# A minibinder against the UEV domain-containing protein of Dreissena polymorpha

The target is the UEV domain-containing protein from Dreissena polymorpha, possibly a single domain of it.

Target sequence: MSACEPFLRSSLQKYKHPDVAKFDVLNAITIFGDLVPKYDEFVFEDGNTKMLVLLDGTIPVTYQGKGYNIPILICLLDSHPNSPPIVFVKPSSNMLIRPGRNVQQNGKVNLQYQREWKYPNYNLLGMIQMLVIASGEQPPLYSRPQTQPALTGGFAAKKPSFSSASNLLEEKPA

Starting binder sequence: QLSREELRRRIRRFQENQIRNLIDFLERQLEERREAARDDDDDDDDDDAVERELRRYRRVVREQLRRNLRRMERAYERLLSQ

Here is the predicted structure of the unmutated complex.
């Protein structure tokens, strides 16, 4: 499946359904390989924290025939897969959130797929696939208008970022 | 202990269910958009646009999920060949 299996087995030990959650994560990252599993502190809206498995990285989205890498964070509650994932879009410094049907002003993703969540027919791979489709209709990020003078801009163009327009790899390997 | 053939069958079945469930989900979402539009609009042009949009989404989603099925099958076969 993936080289991440031992990490996930260890990090999911205290989840209510560790083997099922592991299977769900492995299916997703096999297809979306730029999502990196992490075990880290997640801060809830009420300020409480919990050590949870996170998937951190980018997903590929096609908009108007062009490919973009959208940075996201996925948090799996310890009841996963019996609870839906919590998902945020993570704008870089030169990107702004475009709120809409599926994305709140703070970047939180709220798909119908999450609201209707019921494993196994609704699963992590399926949710990410729906996010890709929805983002291809209404991208959740857009580039901040540039205000710098019209110099060569070589110095600013060297900065690596999560922005899909500034990534060196525009097309992902298959 | 599962044979390689039995595991391949289960993976294919899983992905076929995934495709069906996602297509059904998308069709329901588009029908809800169609119902919302019908309350205030002329009927015929909106119905044709919804049908074209549904056919496009079905095609795109099916092709993407078939590619994902093939990738997943290859990943599992590598695991089994170790």
């Amino acid at each position: 499946m993936s080289a991440c299996e031992p990490f996930l087995r260890s990090s999911l030990q205290k989840y209510k359904h560790p083997d099922v959650a592991k299977f769900d994560v492995l299916n997703a990252i096999t297809i979306f390989g730029d999502l990196v599993p992490k075990y880290d502190e997640f801060v809830f809206e009420d300020g409480n924290t919990k050590m949870l498995v996170l998937l951190d990285g980018t997903i590929p989205v096609t908009y108007q025939g062009k490919g973009y890498n959208i940075p996201i964070l996925i948090c799996l509650l310890d009841s996963h897969p019996n609870s839906p994932p919590i998902v945020f879009v993570k704008p870089s410094s030169n990107m702004l959130i475009r709120p809409g049907r599926n994305v709140q002003q703070n970047g939180k993703v709220n798909l119908q797929y999450q609201r209707e969540w019921k494993y196994p027919n609704y699963n992590l791979l399926g949710m990410i696939q729906m996010l890709v489709i929805a983002s291809g209709e209404q991208p959740p990020l857009y580039s901040r208008p540039q205000t710098q003078p019209a110099l060569t801009g070589g110095f600013a163009a060297k900065k690596p970022s999560f922005s899909s327009a500034s990534n060196l790899l525009e097309e992902k390997p298959a | 202990q599962l044979s390689r053939e039995e595991l391949r069958r289960r993976i294919r079945r899983f992905q076929e269910n995934q495709i069906r469930n996602l297509i059904d989900f998308l069709e329901r979402q588009l029908e809800e958009r169609r119902e919302a539009a019908r309350d205030d609009d002329d009927d015929d042009d909106d119905d044709d646009a919804v049908e074209r949009e549904l056919r496009r989404y079905r095609r795109v989603v099916r092709e993407q999920l078939r590619r994902n099925l093939r990738r997943m099958e290859r990943a599992y076969e590598r695991l089994l060949s170790q």

All structures and binding outcomes described here come from calculation, not measurement.

## Target Asn27, Ile31 and Gln129

The first design changes binder phenylalanine 14 to asparagine, glutamine 18 to phenylalanine and arginine 33 to tyrosine. Phe14 grazes target Asn27, Gln18 hydrogen bonds to target Asn123 and Gln129, and Arg33 forms a salt bridge with target Glu137 near the like-charged target Arg101. Predicted binding is far weaker, so the starting binder remains the parent sequence, the one on which new designs are built. No reliable binding mode emerges. Lost polar contacts may contribute, but the replacements cannot be judged separately.

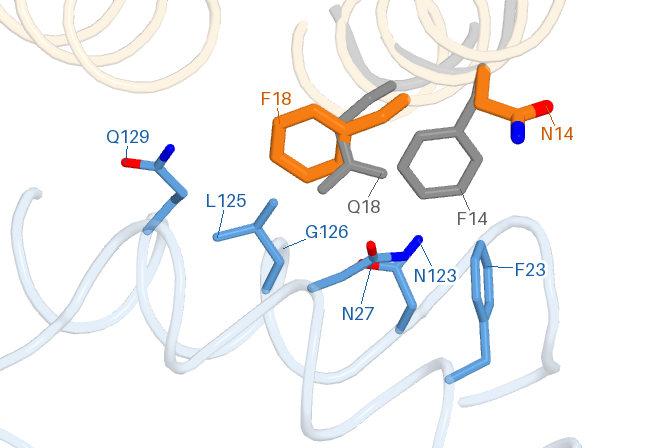
Binder glutamine 18 to phenylalanine and phenylalanine 14 to asparagine, with old side chains gray, new ones orange, and target residues including Asn27, Asn123 and Gln129 blue. Here and below, any dashes link polar atoms that lie close in one sampled model; the text counts only contacts that most of the models share.

On the binder's second helix, methionine 72 to tyrosine replaces a side chain resting on target Ile31. Predicted affinity is about the same, and the parent sequence stays. The tyrosine lies against target Met1 and Thr30 instead, while binder Leu79 leaves Met1 and binder Gln18 picks up target Leu125. This looks like an even exchange of packing.

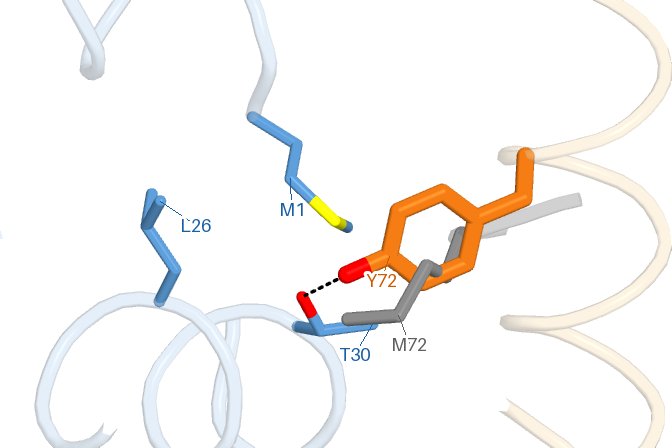
Binder methionine 72 to tyrosine near target Met1, Leu26 and Thr30, with the old binder overlaid on the new pose.

The next design combines binder glutamine 18 to methionine, glutamate 53 to aspartate and methionine 72 to arginine. Gln18 bonds to target Asn123 and Gln129, Glu53 sits near the like-charged target Glu137, and Met72 touches target Ile31. The calculation strongly disfavors the combination, which is dropped. The binder cannot be placed with confidence. Removing an amide's hydrogen bonds and putting a charge beside isoleucine are both plausible costs.

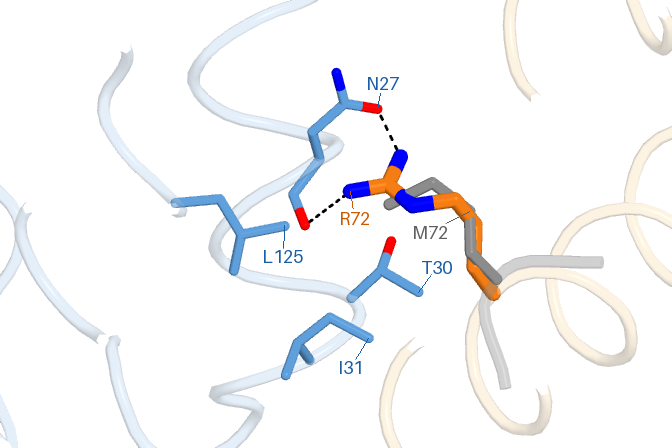
Binder methionine 72 to arginine, with target Asn27, Thr30, Ile31 and Leu125.

Binder tyrosine 76 to phenylalanine removes the hydroxyl from a residue that hydrogen bonds to target Asn27. Predicted binding is essentially unchanged, and tyrosine is retained. The phenylalanine has no lasting partner, binder Leu79 leaves target Met1, and binder Glu32 approaches the like-charged target Glu116. The hydrogen bond seems to be worth little, perhaps because water can replace it.

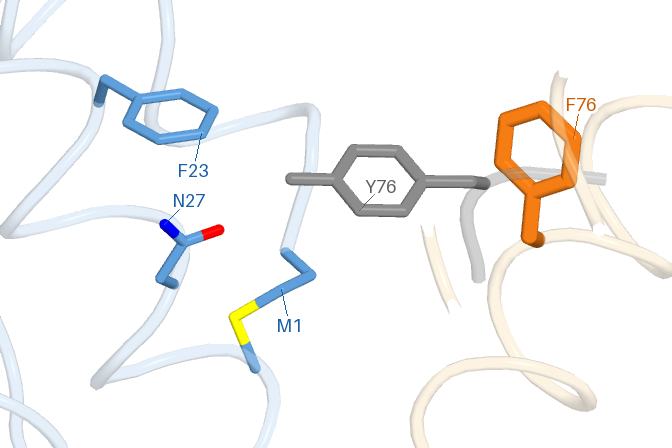
Binder tyrosine 76 to phenylalanine, with target Met1, Phe23 and Asn27.

## The first helix and the surface around target Tyr113 and Asn123

Binder phenylalanine 25 to methionine comes with asparagine 68 to tryptophan and arginine 71 to tyrosine. Phe25 lies against target Gln112, Tyr113, Tyr122 and Met130, while Asn68 contacts target Ile31 and Arg71 only brushes it. Predicted affinity is lower, and none of the replacements is kept. With no dependable structure, the loss of the ring at position 25 cannot be told apart from the added bulk near Ile31.

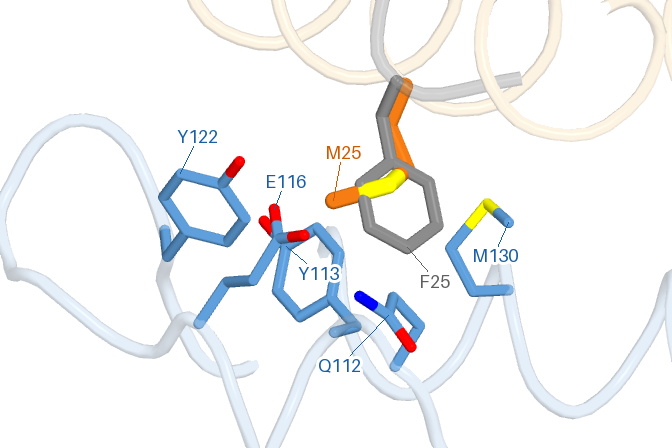
Binder phenylalanine 25 to methionine among target Gln112, Tyr113, Glu116, Tyr122 and Met130.

Binder arginine 10 to alanine trims a residue with no persistent target contact. The calculation shows no real preference, so the parent sequence stands. Alanine makes no contact either. Binder Arg33 loses its salt bridge to target Glu137 and binder Leu79 leaves target Met1, which suggests that neither interaction is essential.

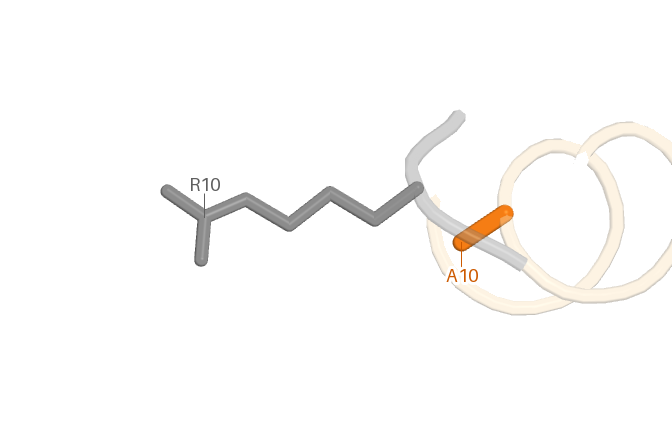
Binder arginine 10 to alanine, with no target residue near enough to draw.

Another design changes binder glutamine 18 to asparagine, arginine 38 to glycine and leucine 65 to glutamine. Gln18 bonds to target Asn123 and Gln129, Leu65 leans on the same Gln129, and Arg38 has no regular partner on the target. Binding is predicted to be weaker, and the design is set aside. Its position on the target is uncertain. Glycine could destabilize the first helix, and glutamine could be a poor substitute for a nonpolar leucine.

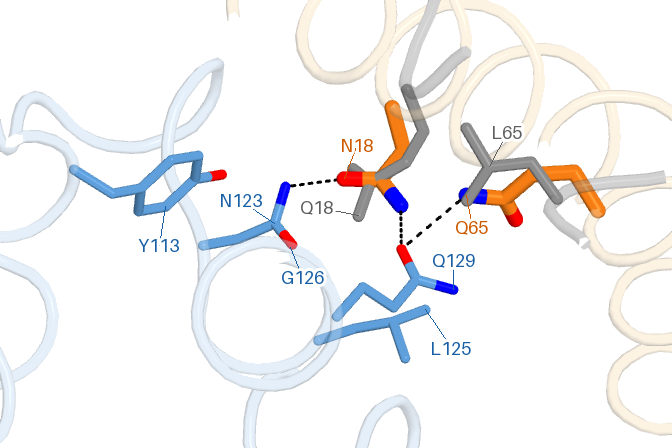
Binder glutamine 18 to asparagine and leucine 65 to glutamine, with target residues including Asn123, Leu125 and Gln129.

Binder phenylalanine 14 to histidine puts a smaller, more polar ring where the original just reaches target Asn27. Predicted affinity holds level, and phenylalanine stays. Histidine finds no stable contact, and binder Leu79 again parts from target Met1. Position 14 appears to contribute little in this parent sequence.

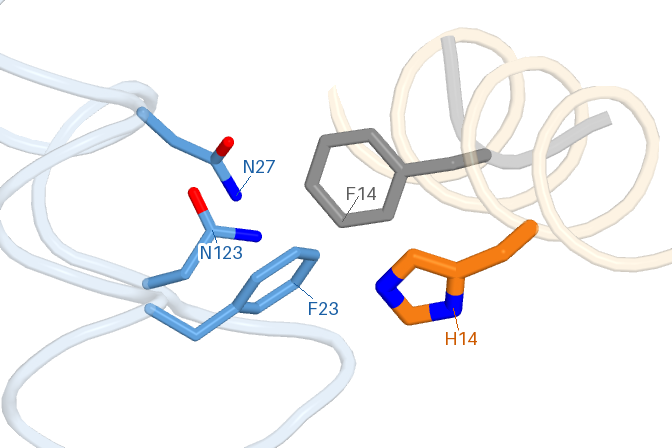
Binder phenylalanine 14 to histidine, with target Phe23, Asn27 and Asn123.

## Target Arg101, Glu116, Glu137 and the nearby tyrosines

Binder arginine 33 to glutamate reverses a charge that pairs with target Glu137 and lies close to target Arg101. Predicted binding is much the same, and the replacement is not adopted. Glu33 engages neither residue, while binder Glu32 gains a hydrogen bond to target Gln112 and nears the acidic target Glu116. The arginine's attraction and repulsion may roughly cancel, leaving little to lose.

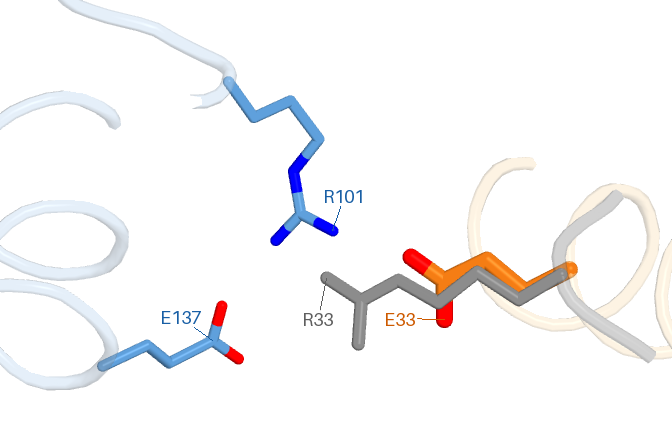
Binder arginine 33 to glutamate, with target Arg101 and Glu137.

Binder arginine 28 to aspartate also reverses a charge, here one that forms a salt bridge with target Glu116 and a hydrogen bond with target Tyr122. The design is disfavored by the calculation, so arginine remains. No trustworthy complex is obtained. Aspartate is probably too short to preserve those contacts, and it would present a negative charge to Glu116.

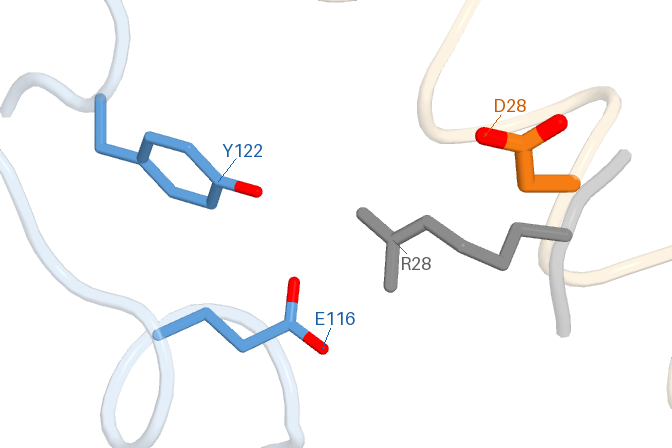
Binder arginine 28 to aspartate, with target Glu116 and Tyr122.

Binder phenylalanine 25 to valine shrinks the side chain that meets target Gln112, Tyr113, Tyr122 and Met130. Predicted affinity is far higher, and this design becomes the parent sequence. Valine still touches both tyrosines. New packing joins binder Gln18 to target Leu125, binder Leu26 to target Ile133 and binder Gln29 to target Gln112. Meanwhile binder Leu22 leaves target Tyr113 and Gly126, and binder Tyr57 loses its hydrogen bond to target Glu137. A compact nonpolar side chain probably lets the helix settle better against the target. The methionine tried earlier is longer and comes with other replacements, so it does not contradict this reading.

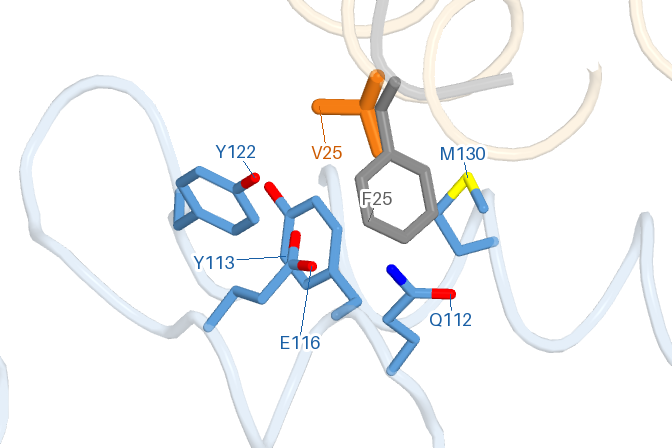
Binder phenylalanine 25 to valine among target Gln112, Tyr113, Glu116, Tyr122 and Met130.

With Val25 in place, a design changes binder phenylalanine 14 to tyrosine, arginine 33 to glutamate and arginine 67 to glutamate. Phe14 now rests on target Asn27 and Leu125, Arg33 still pairs with target Glu137 near target Arg101, and Arg67 contacts target Thr62. Predicted binding is much weaker, and the parent sequence is kept. The calculation settles on no clear arrangement. Glu33 alone is tolerated in the starting binder, so the cause may be the other replacements, the combined charge shift or the altered fit.

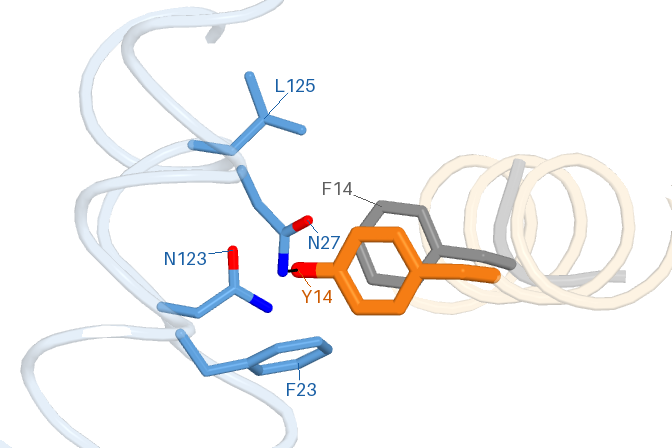
Binder phenylalanine 14 to tyrosine, with target Phe23, Asn27, Asn123 and Leu125.

Further along the first helix, binder glutamine 29 to aspartate joins arginine 34 to alanine and alanine 36 to glutamate. Gln29 touches target Gln112, and the other two have no consistent target contact. The calculation favors this design, and all three replacements enter the parent sequence. Glu36 forms a salt bridge with target Arg101, Asp29 only skims Gln112, and Ala34 stays clear. Binder Arg56 takes over the bridge to target Glu137 from binder Arg33, which now lies against Arg101, and binder Val25 reaches target Met130. Better charge matching around Arg101 is a likely reason, although no replacement is tested alone.

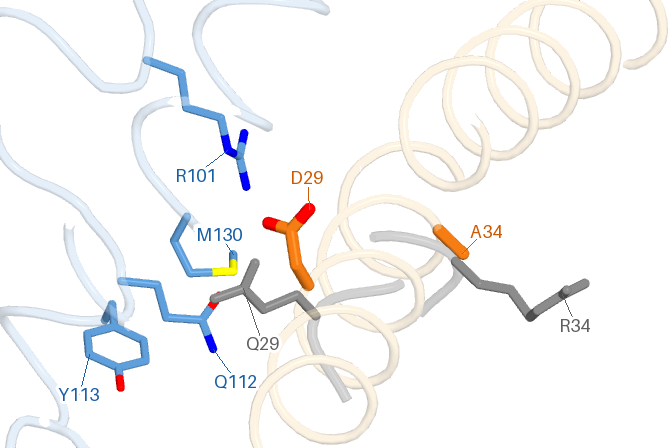
Binder glutamine 29 to aspartate and arginine 34 to alanine, with target Arg101, Gln112, Tyr113 and Met130.

## The target helix bearing Gln129 and Ile133

On the second helix, a design changes binder aspartate 47 to lysine, alanine 49 to glutamate and leucine 65 to glutamine. Only Leu65 has a regular partner, now target Ile133. Affinity is predicted to be lower, and the design is not carried forward. Gln65 hydrogen bonds to target Gln129, while positions 47 and 49 remain out of contact. Among other adjustments, binder Gln18 loses its own bond to Gln129 and its packing with target Leu125. The new amide may simply compete for an existing partner while giving up nonpolar contact.

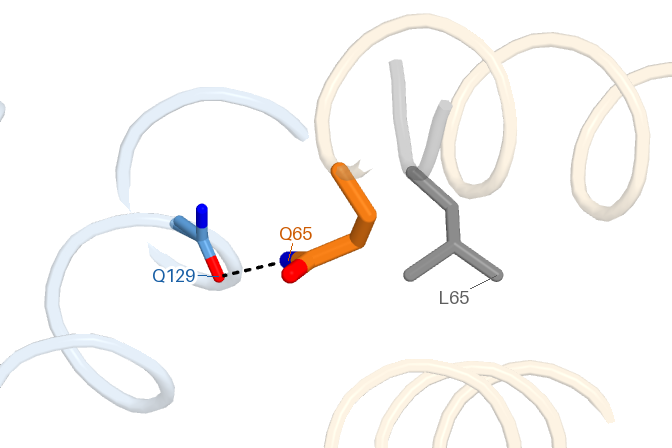
Binder leucine 65 to glutamine beside target Gln129, with the old binder overlaid on the new pose.

Binder alanine 49 to glutamate next accompanies glutamine 64 to leucine and methionine 72 to phenylalanine. Ala49 is off the interface, Gln64 hydrogen bonds to the backbone of target Thr62 and contacts target Ile133 and Gly136, and Met72 touches target Ile31. The calculation heavily disfavors the design, leaving the parent sequence in place. Glu49 has no partner, Leu64 scarcely reaches Ile133, and Phe72 spreads over target Asn27, Thr30, Ile31 and Leu125. Binder Gln18, Val60 and Leu65 lose contacts with target Gln129, Glu137 and Ile133, respectively. Since tyrosine at position 72 is tolerated in the starting binder, losing Gln64 is a reasonable suspect, though the new ring could also disturb the fit.

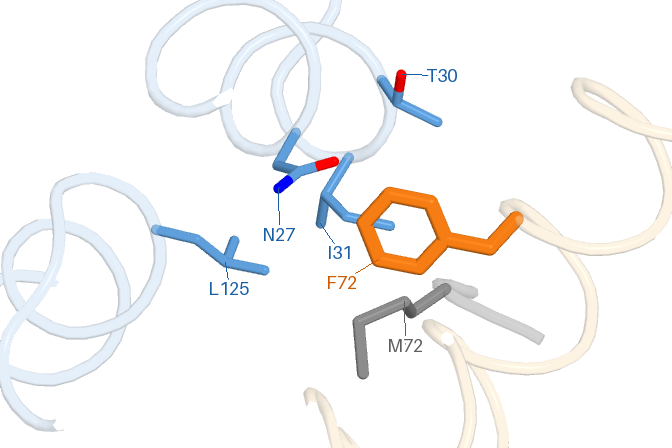
Binder methionine 72 to phenylalanine near target Asn27, Thr30, Ile31 and Leu125, with the old binder overlaid on the new pose.

Binder glutamine 18 to asparagine, now alone, shortens the side chain that bonds to target Asn123 and Gln129 and rests on target Leu125. Predicted affinity is about unchanged, and glutamine is retained. Asn18 keeps only the bond to Gln129, while binder Leu22 gains contact with target Gly126 and binder Val61 with target Ile133. A shorter amide appears sufficient, possibly because nearby packing compensates.

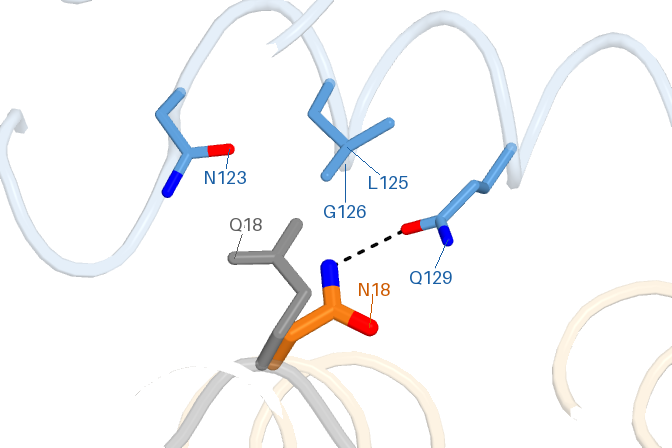
Binder glutamine 18 to asparagine, with target Asn123, Leu125, Gly126 and Gln129.

Binder asparagine 17 to glutamine is combined with alanine 49 to glutamate and leucine 65 to glutamine. Asn17 and Ala49 make no sustained target contact, and Leu65 sits on target Ile133. Predicted binding is far weaker, and the parent sequence stands. The binder shifts, with Gln17 touching target Asn121, Gln65 bonding to target Gln129 and Glu49 still unengaged. Some packing is gained, but binder Phe14 and Gln18 leave target Leu125, and binder Val60 leaves target Glu137. Every design containing Gln65 is disfavored, which suggests a preference for a nonpolar residue there, although this replacement never appears alone.

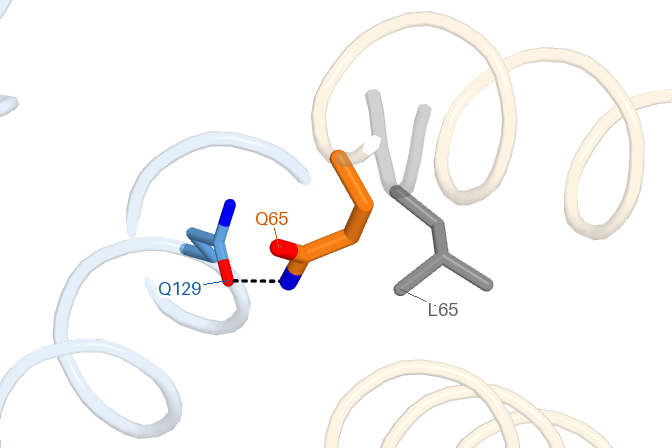
Binder leucine 65 to glutamine and target Gln129, with the old binder superimposed on the new pose.

## The interface as a whole

The best design carries phenylalanine 25 to valine, glutamine 29 to aspartate, arginine 34 to alanine and alanine 36 to glutamate. Its predicted affinity is far higher than that of the starting binder, and its interface is modelled with confidence.

Final binder sequence: QLSREELRRRIRRFQENQIRNLIDVLERDLEERAEEARDDDDDDDDDDAVERELRRYRRVVREQLRRNLRRMERAYERLLSQ

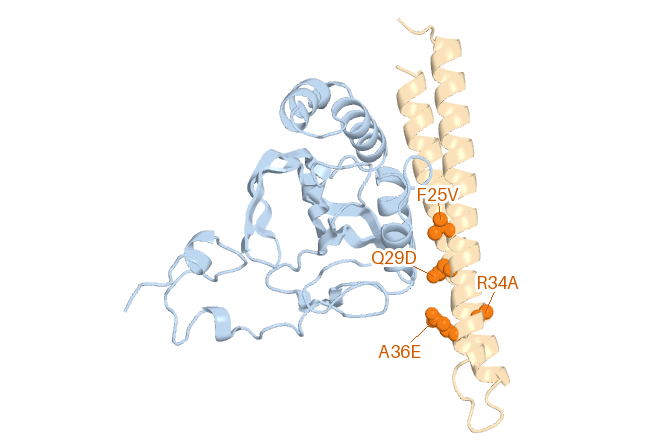
The final complex, with the target pale blue, the binder pale orange and side chains that differ from the start as orange spheres.

The predictions favor a compact nonpolar side chain at binder position 25, against target Tyr113, Tyr122 and Met130, and arginine at position 28, reaching target Glu116 and Tyr122. These preferences rest on single replacements and are the best supported. In the model, binder Leu22, Leu26 and Leu65 extend the nonpolar contact over target Met130 and Ile133.

Around that core, the predictions favor a more acidic first helix near target Arg101, with binder Glu36 as its partner and binder Arg56 pairing with target Glu137. They also appear to favor an amide at binder position 18 for target Gln129, and glutamine at position 64 for the backbone of target Thr62. This evidence comes mostly from combined replacements. Binder Asn21, Asn68 and Arg71 contact target Asn121, Gln129 and Ile31, respectively, but their individual worth is untested.

Binder positions 10, 14, 33, 72 and 76 each tolerate a single replacement in the starting binder, with no predicted gain. The calculations argue against aspartate at position 28 and a bulky phenylalanine at 25. More tentatively, they disfavor nonpolar residues at 18 or 64 and glutamine at 65, where a new hydrogen bond comes at the expense of existing packing.